Student: The target is a putative MerR family transcriptional regulator from Actinomycetes: MKSTALTIGQVAEQFGLPTHVLRHWESVGLLHPTRVAGDRRRYTHDDLTRVASIVIAKQAGLPLKDIGTFLAAGDPAARKEVLHRNHRALQAKMAALRAALDLLEAGMNCSHEDITTCPNYRAHLARVGQQGPTSE

The starting design is a 68-residue minibinder: MDYDEMFDELLSILLAALRGRMSPEEAARRAERLVEEYRRSGGREISDSLEDLLYLFEIQYSAAEENQ

Predicted starting complex, target first:
Amino acid sequence: MKSTALTIGQVAEQFGLPTHVLRHWESVGLLHPTRVAGDRRRYTHDDLTRVASIVIAKQAGLPLKDIGTFLAAGDPAARKEVLHRNHRALQAKMAALRAALDLLEAGMNCSHEDITTCPNYRAHLARVGQQGPTSE
Amino acid sequence: MDYDEMFDELLSILLAALRGRMSPEEAARRAERLVEEYRRSGGREISDSLEDLLYLFEIQYSAAEENQ
Repeated sequence: MKSTALTIGQVAEQFGLPTHVLRHWESVGLLHPTRVAGDRRRYTHDDLTRVASIVIAKQAGLPLKDIGTFLAAGDPAARKEVLHRNHRALQAKMAALRAALDLLEAGMNCSHEDITTCPNYRAHLARVGQQGPTSE
Repeated sequence: MDYDEMFDELLSILLAALRGRMSPEEAARRAERLVEEYRRSGGREISDSLEDLLYLFEIQYSAAEENQ
């Protein structure tokens, strides 16, 4: 038998998360690790699956409330709908950012605009690029 | 292979992709092959939560790989 329940520190290290994040997820009802002697948390494979699901869903842009809905859903169709809803929201956000960038690029490429526009544009573009869609 | 072995390897594959050490396409191929091998070796059931994790991974990283 190779299954070994992990401590909160081991899980945190494995996922690259601070332990207080795992405790927070527990406090909001996303995680329910077993408690053993000394009131210490132990994470089973099912618990690790939930941690991985939360990490992936957060990277997809789901707020914790929607992640909770996903994990609590009783059937596969309901779970997929949460993901489809988030996907649509991200596509809308990407489209809005593309439109904003098109406007700024048009302003940058307008030879008749004053020089004061270009330095600020580079600063703003750099900030948007760091927070925007993937760099693919 | 037993469930624990499959689970540990699967998690390793997914974490490698999450950390940028493996492409999402390669991770998906390895994950699919691993689960198929588990089922072929007499593994009968993976949990609904693990199925959901695999689905989350596919959606998250397929969109990123398609460069949209």

How does it sit?

Tutor: Every structure and binding outcome here comes from computation rather than experiment. On the binder's first helix, Asp4 and Phe7 meet target His45, Leu11 and Leu15 cover target Phe15, and Leu18 reaches target Ile56. On its third helix, Leu53, Leu56, Phe57 and Gln60 line the target helix around Ser53 and Ile56, while Asp52 forms a salt bridge with target Arg79. This is our first reference, meaning the best design so far, on which each variant is built.

Student: How would the binder fare with leucine 15 to proline and arginine 19 to isoleucine?

Tutor: Likely worse than the reference. Leu15 lies against target Gln14 and Phe15, and Arg19 hydrogen-bonds to that glutamine's backbone. The variant has no reliable pose. Proline may disrupt the first helix, though the mutations aren't separated.

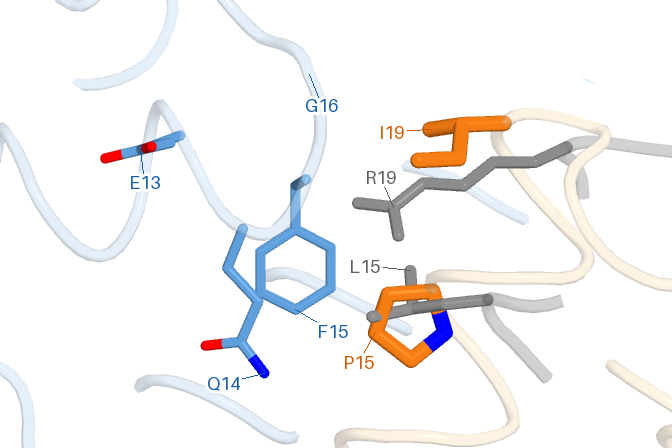
Leucine 15 to proline and arginine 19 to isoleucine, with old side chains gray, new ones orange, and target residues, including Gln14 and Phe15, blue. Only one of the repeated predictions is pictured each time, with dashes for its possible hydrogen bonds; the text counts only contacts that most of the models share.

Student: Where does phenylalanine 7 to methionine with alanine 64 to valine land?

Tutor: Below the reference, as predicted. Phe7 rests on target His45 and Leu48, whereas Ala64 has no lasting contact. The variant's placement is uncertain, but losing the ring is a plausible cause.

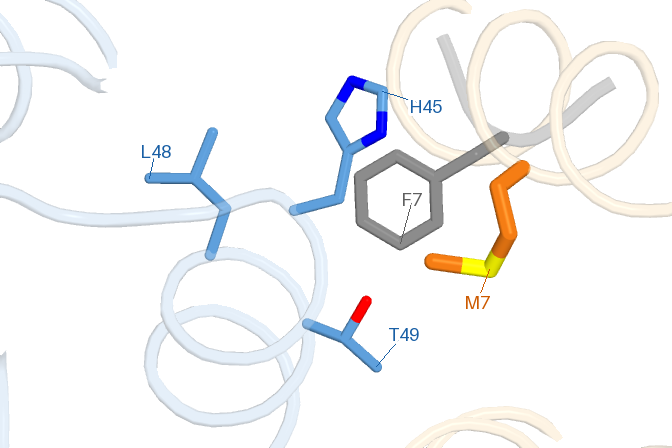
Phenylalanine 7 to methionine, near target His45 and Leu48.

Student: Do phenylalanine 7 to tryptophan, serine 49 to glutamate, phenylalanine 57 to leucine and glutamine 68 to serine tighten binding?

Tutor: No, predicted binding is weaker. Besides Phe7, this replaces Phe57, which meets target Ile56, Ser49, which grazes target Asp46, and Gln68, which has no steady partner. No dependable pose emerges. Tryptophan might crowd its site, or glutamate might repel the aspartate.

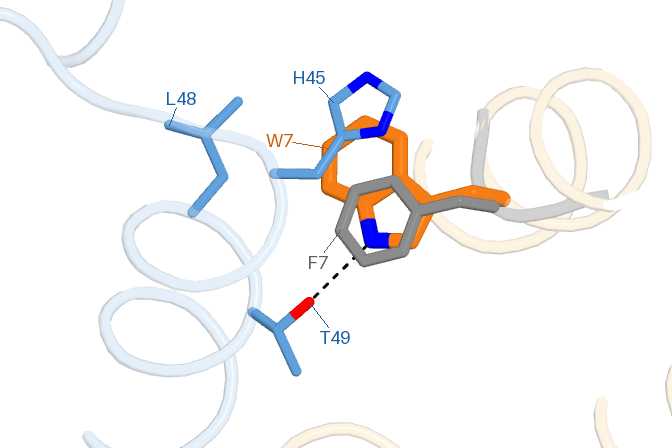
Phenylalanine 7 to tryptophan, near target His45 and Leu48.

Student: How would arginine 19 to leucine fare alone?

Tutor: Likely better, and it becomes the reference. The hydrogen bond to target Gln14 gives way to a light touch on target Phe15. Perhaps a nonpolar side chain suits that aromatic patch, though so faint a contact explains little.

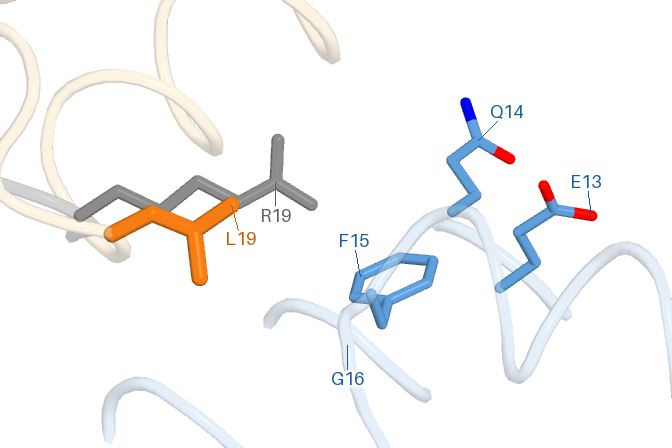
Arginine 19 to leucine, near target Gln14 and Phe15.

Student: Where do phenylalanine 7 to isoleucine, serine 47 to valine, serine 49 to alanine and leucine 53 to methionine land?

Tutor: Far below the reference in the predictions. Ser47 and Ser49 make little or no contact, but Phe7 is engaged and Leu53 nestles against target Thr49, Ala52 and Ser53. Reshaping both hydrophobic residues may spoil the fit, although the new contacts are unknown.

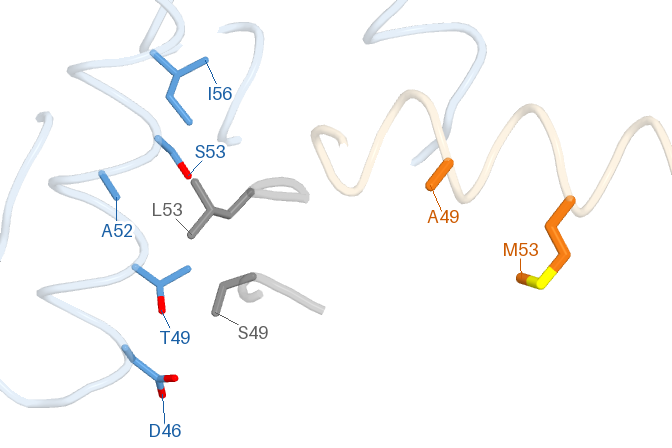
Leucine 53 to methionine and serine 49 to alanine, overlaid on the earlier pose near target Thr49, Ala52 and Ser53.

Student: Does leucine 56 to lysine with phenylalanine 57 to tyrosine bind more tightly?

Tutor: No, modelled binding is far weaker. Leu56 contacts target Ser53 and Phe70, and Phe57 contacts target Ile56. The variant cannot be placed reliably. Burying a charge and a hydroxyl on this largely nonpolar surface is probably costly.

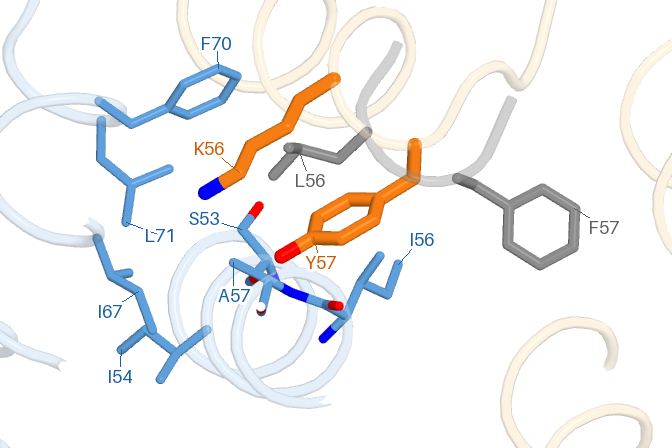
Leucine 56 to lysine and phenylalanine 57 to tyrosine, overlaid on the earlier pose near target Ile56 and Phe70.

Student: Were the binder to carry leucine 11 to tyrosine and glutamate 66 to arginine, how would it fare?

Tutor: Likely better, so both carry forward. Tyr11 keeps leucine's contacts with target Phe15 and Leu48, reaches target Ser3, and hydrogen-bonds to target Gln14. Leu18 also gains target Phe15, while Asp4 loses its hydrogen bond to target His45. Position 66 has no steady contact either way, so tyrosine, a ring with a polar tip, is the likelier contributor, though it isn't isolated.

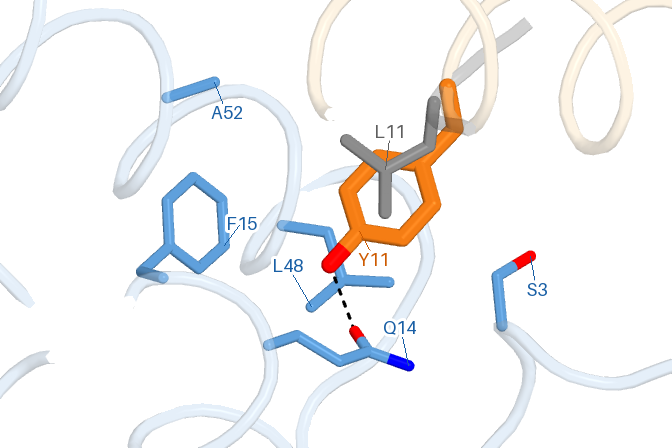
Leucine 11 to tyrosine, near target Ser3, Gln14, Phe15 and Leu48.

Student: Where does leucine 53 to glutamate with phenylalanine 57 to tyrosine land?

Tutor: Far below the reference, by computation. No clear pose results. Glutamate would put a charge where leucine covers target Ala52, and tyrosine a hydroxyl near target Ile56, so either could hurt.

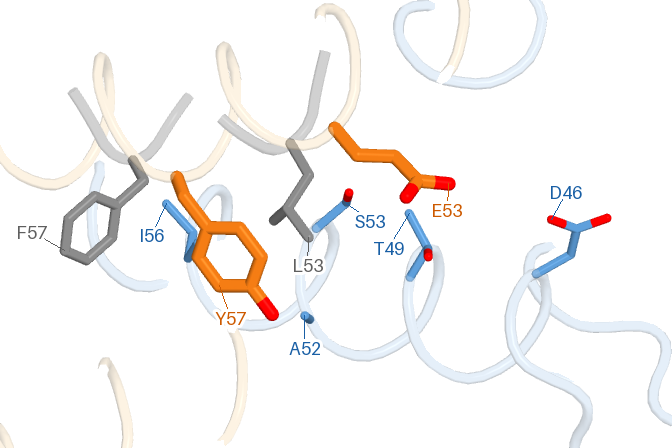
Leucine 53 to glutamate and phenylalanine 57 to tyrosine, overlaid on the earlier pose near target Ala52 and Ile56.

Student: Does aspartate 8 to methionine with serine 49 to alanine bind more tightly?

Tutor: No, expected binding is far weaker. Asp8's hydrogen bond to target Ser3 is traded for methionine contacts with target Met1 and His45. Position 49 still only skims the target, now at Thr49 and Ser53 rather than Asp46 and Thr49. Losing the polar groups may matter, but the contacts hardly explain such a drop.

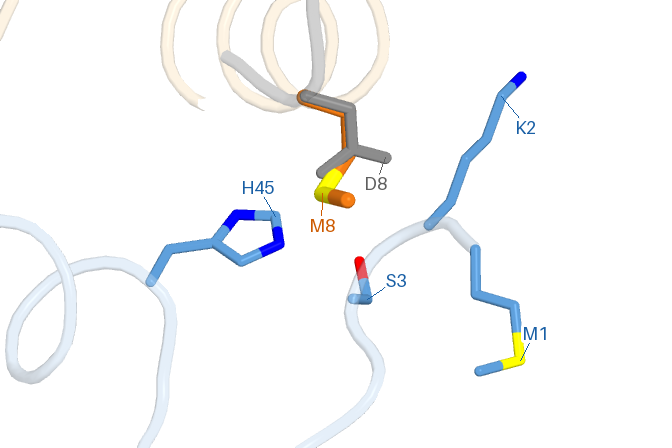
Aspartate 8 to methionine, near target Met1, Ser3 and His45.

Student: How would leucine 15 to valine with leucine 19 to methionine fare?

Tutor: Likely on par, so the reference stays. Val15 keeps target Phe15 but loses target Gln14, while Met19 settles onto the ring that leucine only brushed. Leu18 leaves that ring and gains a backbone hydrogen bond to target Gln59, and Asp8 bonds to target His45. Gains and losses may cancel.

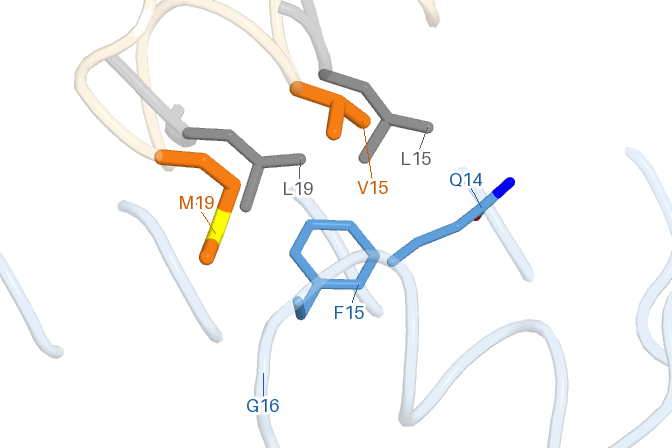
Leucine 15 to valine and leucine 19 to methionine, near target Gln14 and Phe15.

Student: Where does aspartate 8 to methionine with aspartate 52 to tyrosine land?

Tutor: It is predicted far below the reference. Met8 meets target His45 instead of bonding to target Ser3. Tyr52 keeps target Phe70 and adds target Leu83, but forfeits the salt bridge to target Arg79. The binder shifts, bringing Leu56 onto target Ile56 and breaking Gln60's hydrogen bond to the backbone of target Gln59. The new packing may not repay the lost polar contacts.

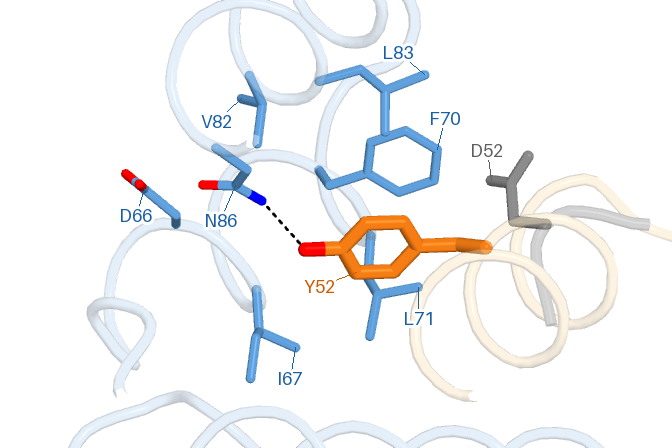
Aspartate 52 to tyrosine, near target Phe70 and Leu83.

Student: Do aspartate 4 to leucine and tyrosine 11 to threonine tighten binding?

Tutor: No, computed binding is much weaker. Asp4 lies against target Met1 and His45, and Tyr11 spans target Gln14, Phe15 and Leu48. Threonine is probably too short for that span, but there is no trustworthy pose to check.

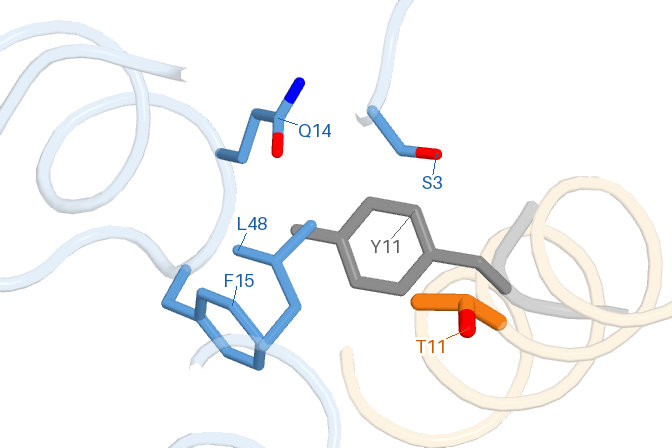
Tyrosine 11 to threonine, overlaid on the earlier pose near target Gln14, Phe15 and Leu48.

Student: How would phenylalanine 7 to leucine, tyrosine 11 to phenylalanine, leucine 50 to isoleucine and leucine 56 to isoleucine fare together?

Tutor: Likely far worse, with the placement unresolved. Phe11 lacks the hydroxyl for bonding to target Gln14. Leu50 only grazes target Thr49, but Phe7 is seated on target His45, and Leu56 on target Ser53, Phe70 and Leu83. Being hydrophobic is apparently not enough.

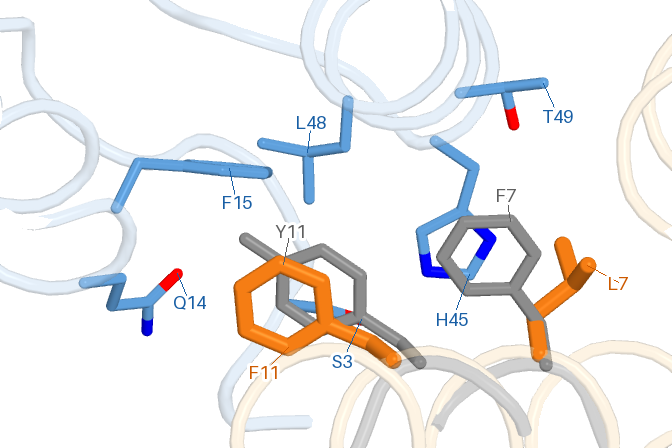
Tyrosine 11 to phenylalanine and phenylalanine 7 to leucine, overlaid on the earlier pose near target Gln14 and His45.

Student: Where does phenylalanine 7 to proline with tyrosine 11 to isoleucine land?

Tutor: Far below the reference in the modelling. Both rings that meet target Leu48 are gone, and no firm pose remains. Proline may also distort the helix.

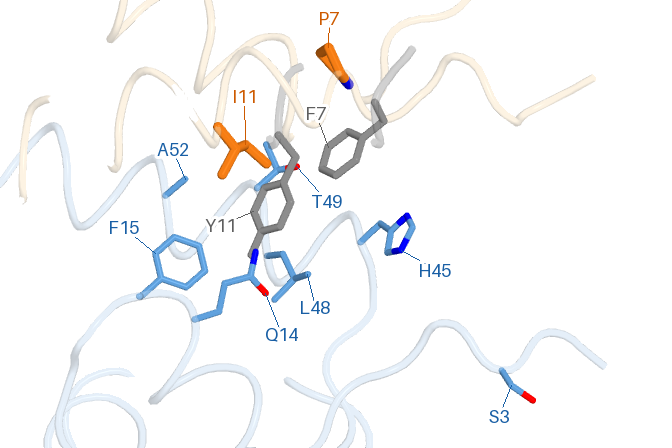
Tyrosine 11 to isoleucine and phenylalanine 7 to proline, near target Phe15, His45 and Leu48.

Student: Do leucine 15 to valine, leucine 18 to isoleucine, leucine 19 to methionine and aspartate 52 to glutamate tighten binding?

Tutor: Yes, predicted binding is tighter, and all four enter the reference. Val15, Ile18 and Met19 gather on target Phe15. Ile18 keeps target Ile56, drops target Val55 and makes a backbone hydrogen bond to target Gln59, while Gln60 loses its bond to that residue. Glu52 keeps target Phe70 without the salt bridge. Since Val15 and Met19 together were neutral, the gain presumably involves Ile18, Glu52 or the combination.

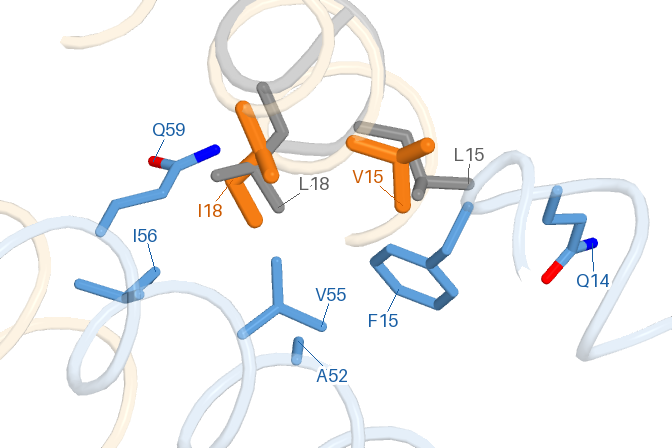
Leucine 18 to isoleucine and leucine 15 to valine, near target Phe15, Ile56 and Gln59.

Student: How would valine 15 to serine, methionine 19 to leucine, serine 47 to threonine and leucine 53 to proline fare?

Tutor: Likely far worse. Val15 and Met19 cover target Phe15, Ser47 brushes target Asp46, and Leu53 sits on target Ala52. The new contacts are uncertain, but proline could break the third helix and serine could thin the nonpolar cover.

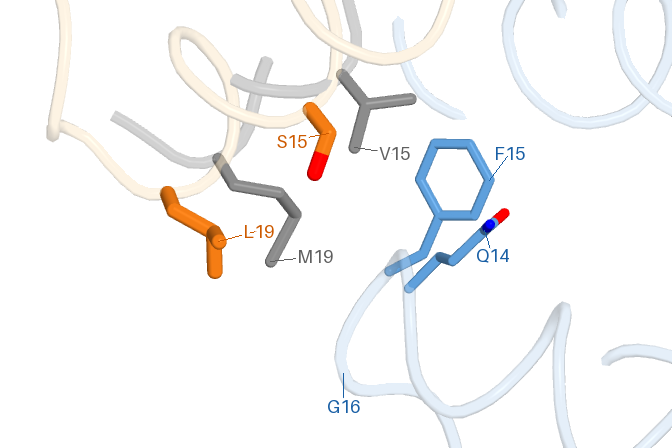
Methionine 19 to leucine and valine 15 to serine, overlaid on the earlier pose near target Gln14 and Phe15.

Student: Where does aspartate 8 to methionine with glutamine 60 to methionine land?

Tutor: Above the reference in the predictions, so both are kept. Asp8 by now only skims target His45, whereas Met8 lies against target Thr4, Leu6 and Leu48. Met60 keeps target Ile56 and loses target Ala60. Tyr3 gains target His45, and Asp4 hydrogen-bonds to target Thr4. Met8 also appeared in far worse variants, with different contacts, so its value may depend on the surrounding sequence, or Met60 may supply the gain.

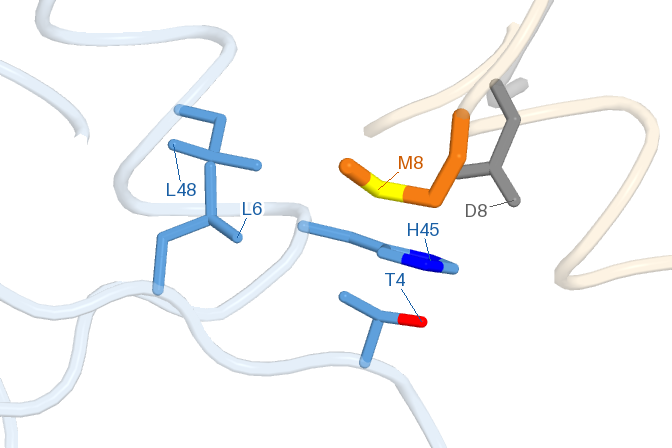
Aspartate 8 to methionine, near target Thr4, Leu6 and Leu48.

Student: Which design is best overall?

Tutor: That one, which has a well-defined modelled interface and is predicted to bind far better than the start: MDYDEMFMELYSILVAAIMGRMSPEEAARRAERLVEEYRRSGGREISDSLEELLYLFEIMYSAAERNQ

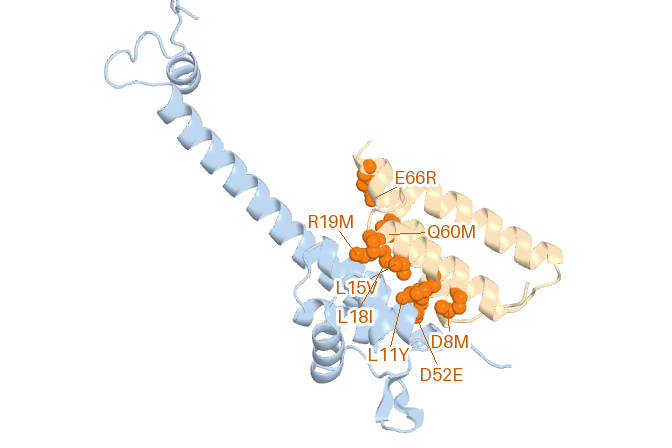
The final complex, with the target pale blue, the binder pale orange, and side chains that differ from the start as orange spheres.

Student: What does this target want from a binder?

Tutor: The predictions favor nonpolar cover for target Phe15, supplied by binder Val15, Ile18 and Met19, beside a Tyr11 that also hydrogen-bonds to target Gln14. They favor keeping Phe7 against target His45, with Tyr3 and a hydrogen-bonding Asp4 nearby, and they accept Met8 where it reaches target Leu6 and Leu48. On the binder's third helix, the favored design has a small polar Ser49 bonding to target Asp46, and nonpolar Leu56 and Met60 on target Ile56. The salt bridge from position 52 appears dispensable.

They argue against prolines in these helices, charges at binder positions 53 and 56, tyrosine at 57, and replacing Phe7 or Tyr11. Those mutations all came in combinations, so each warning remains an inference.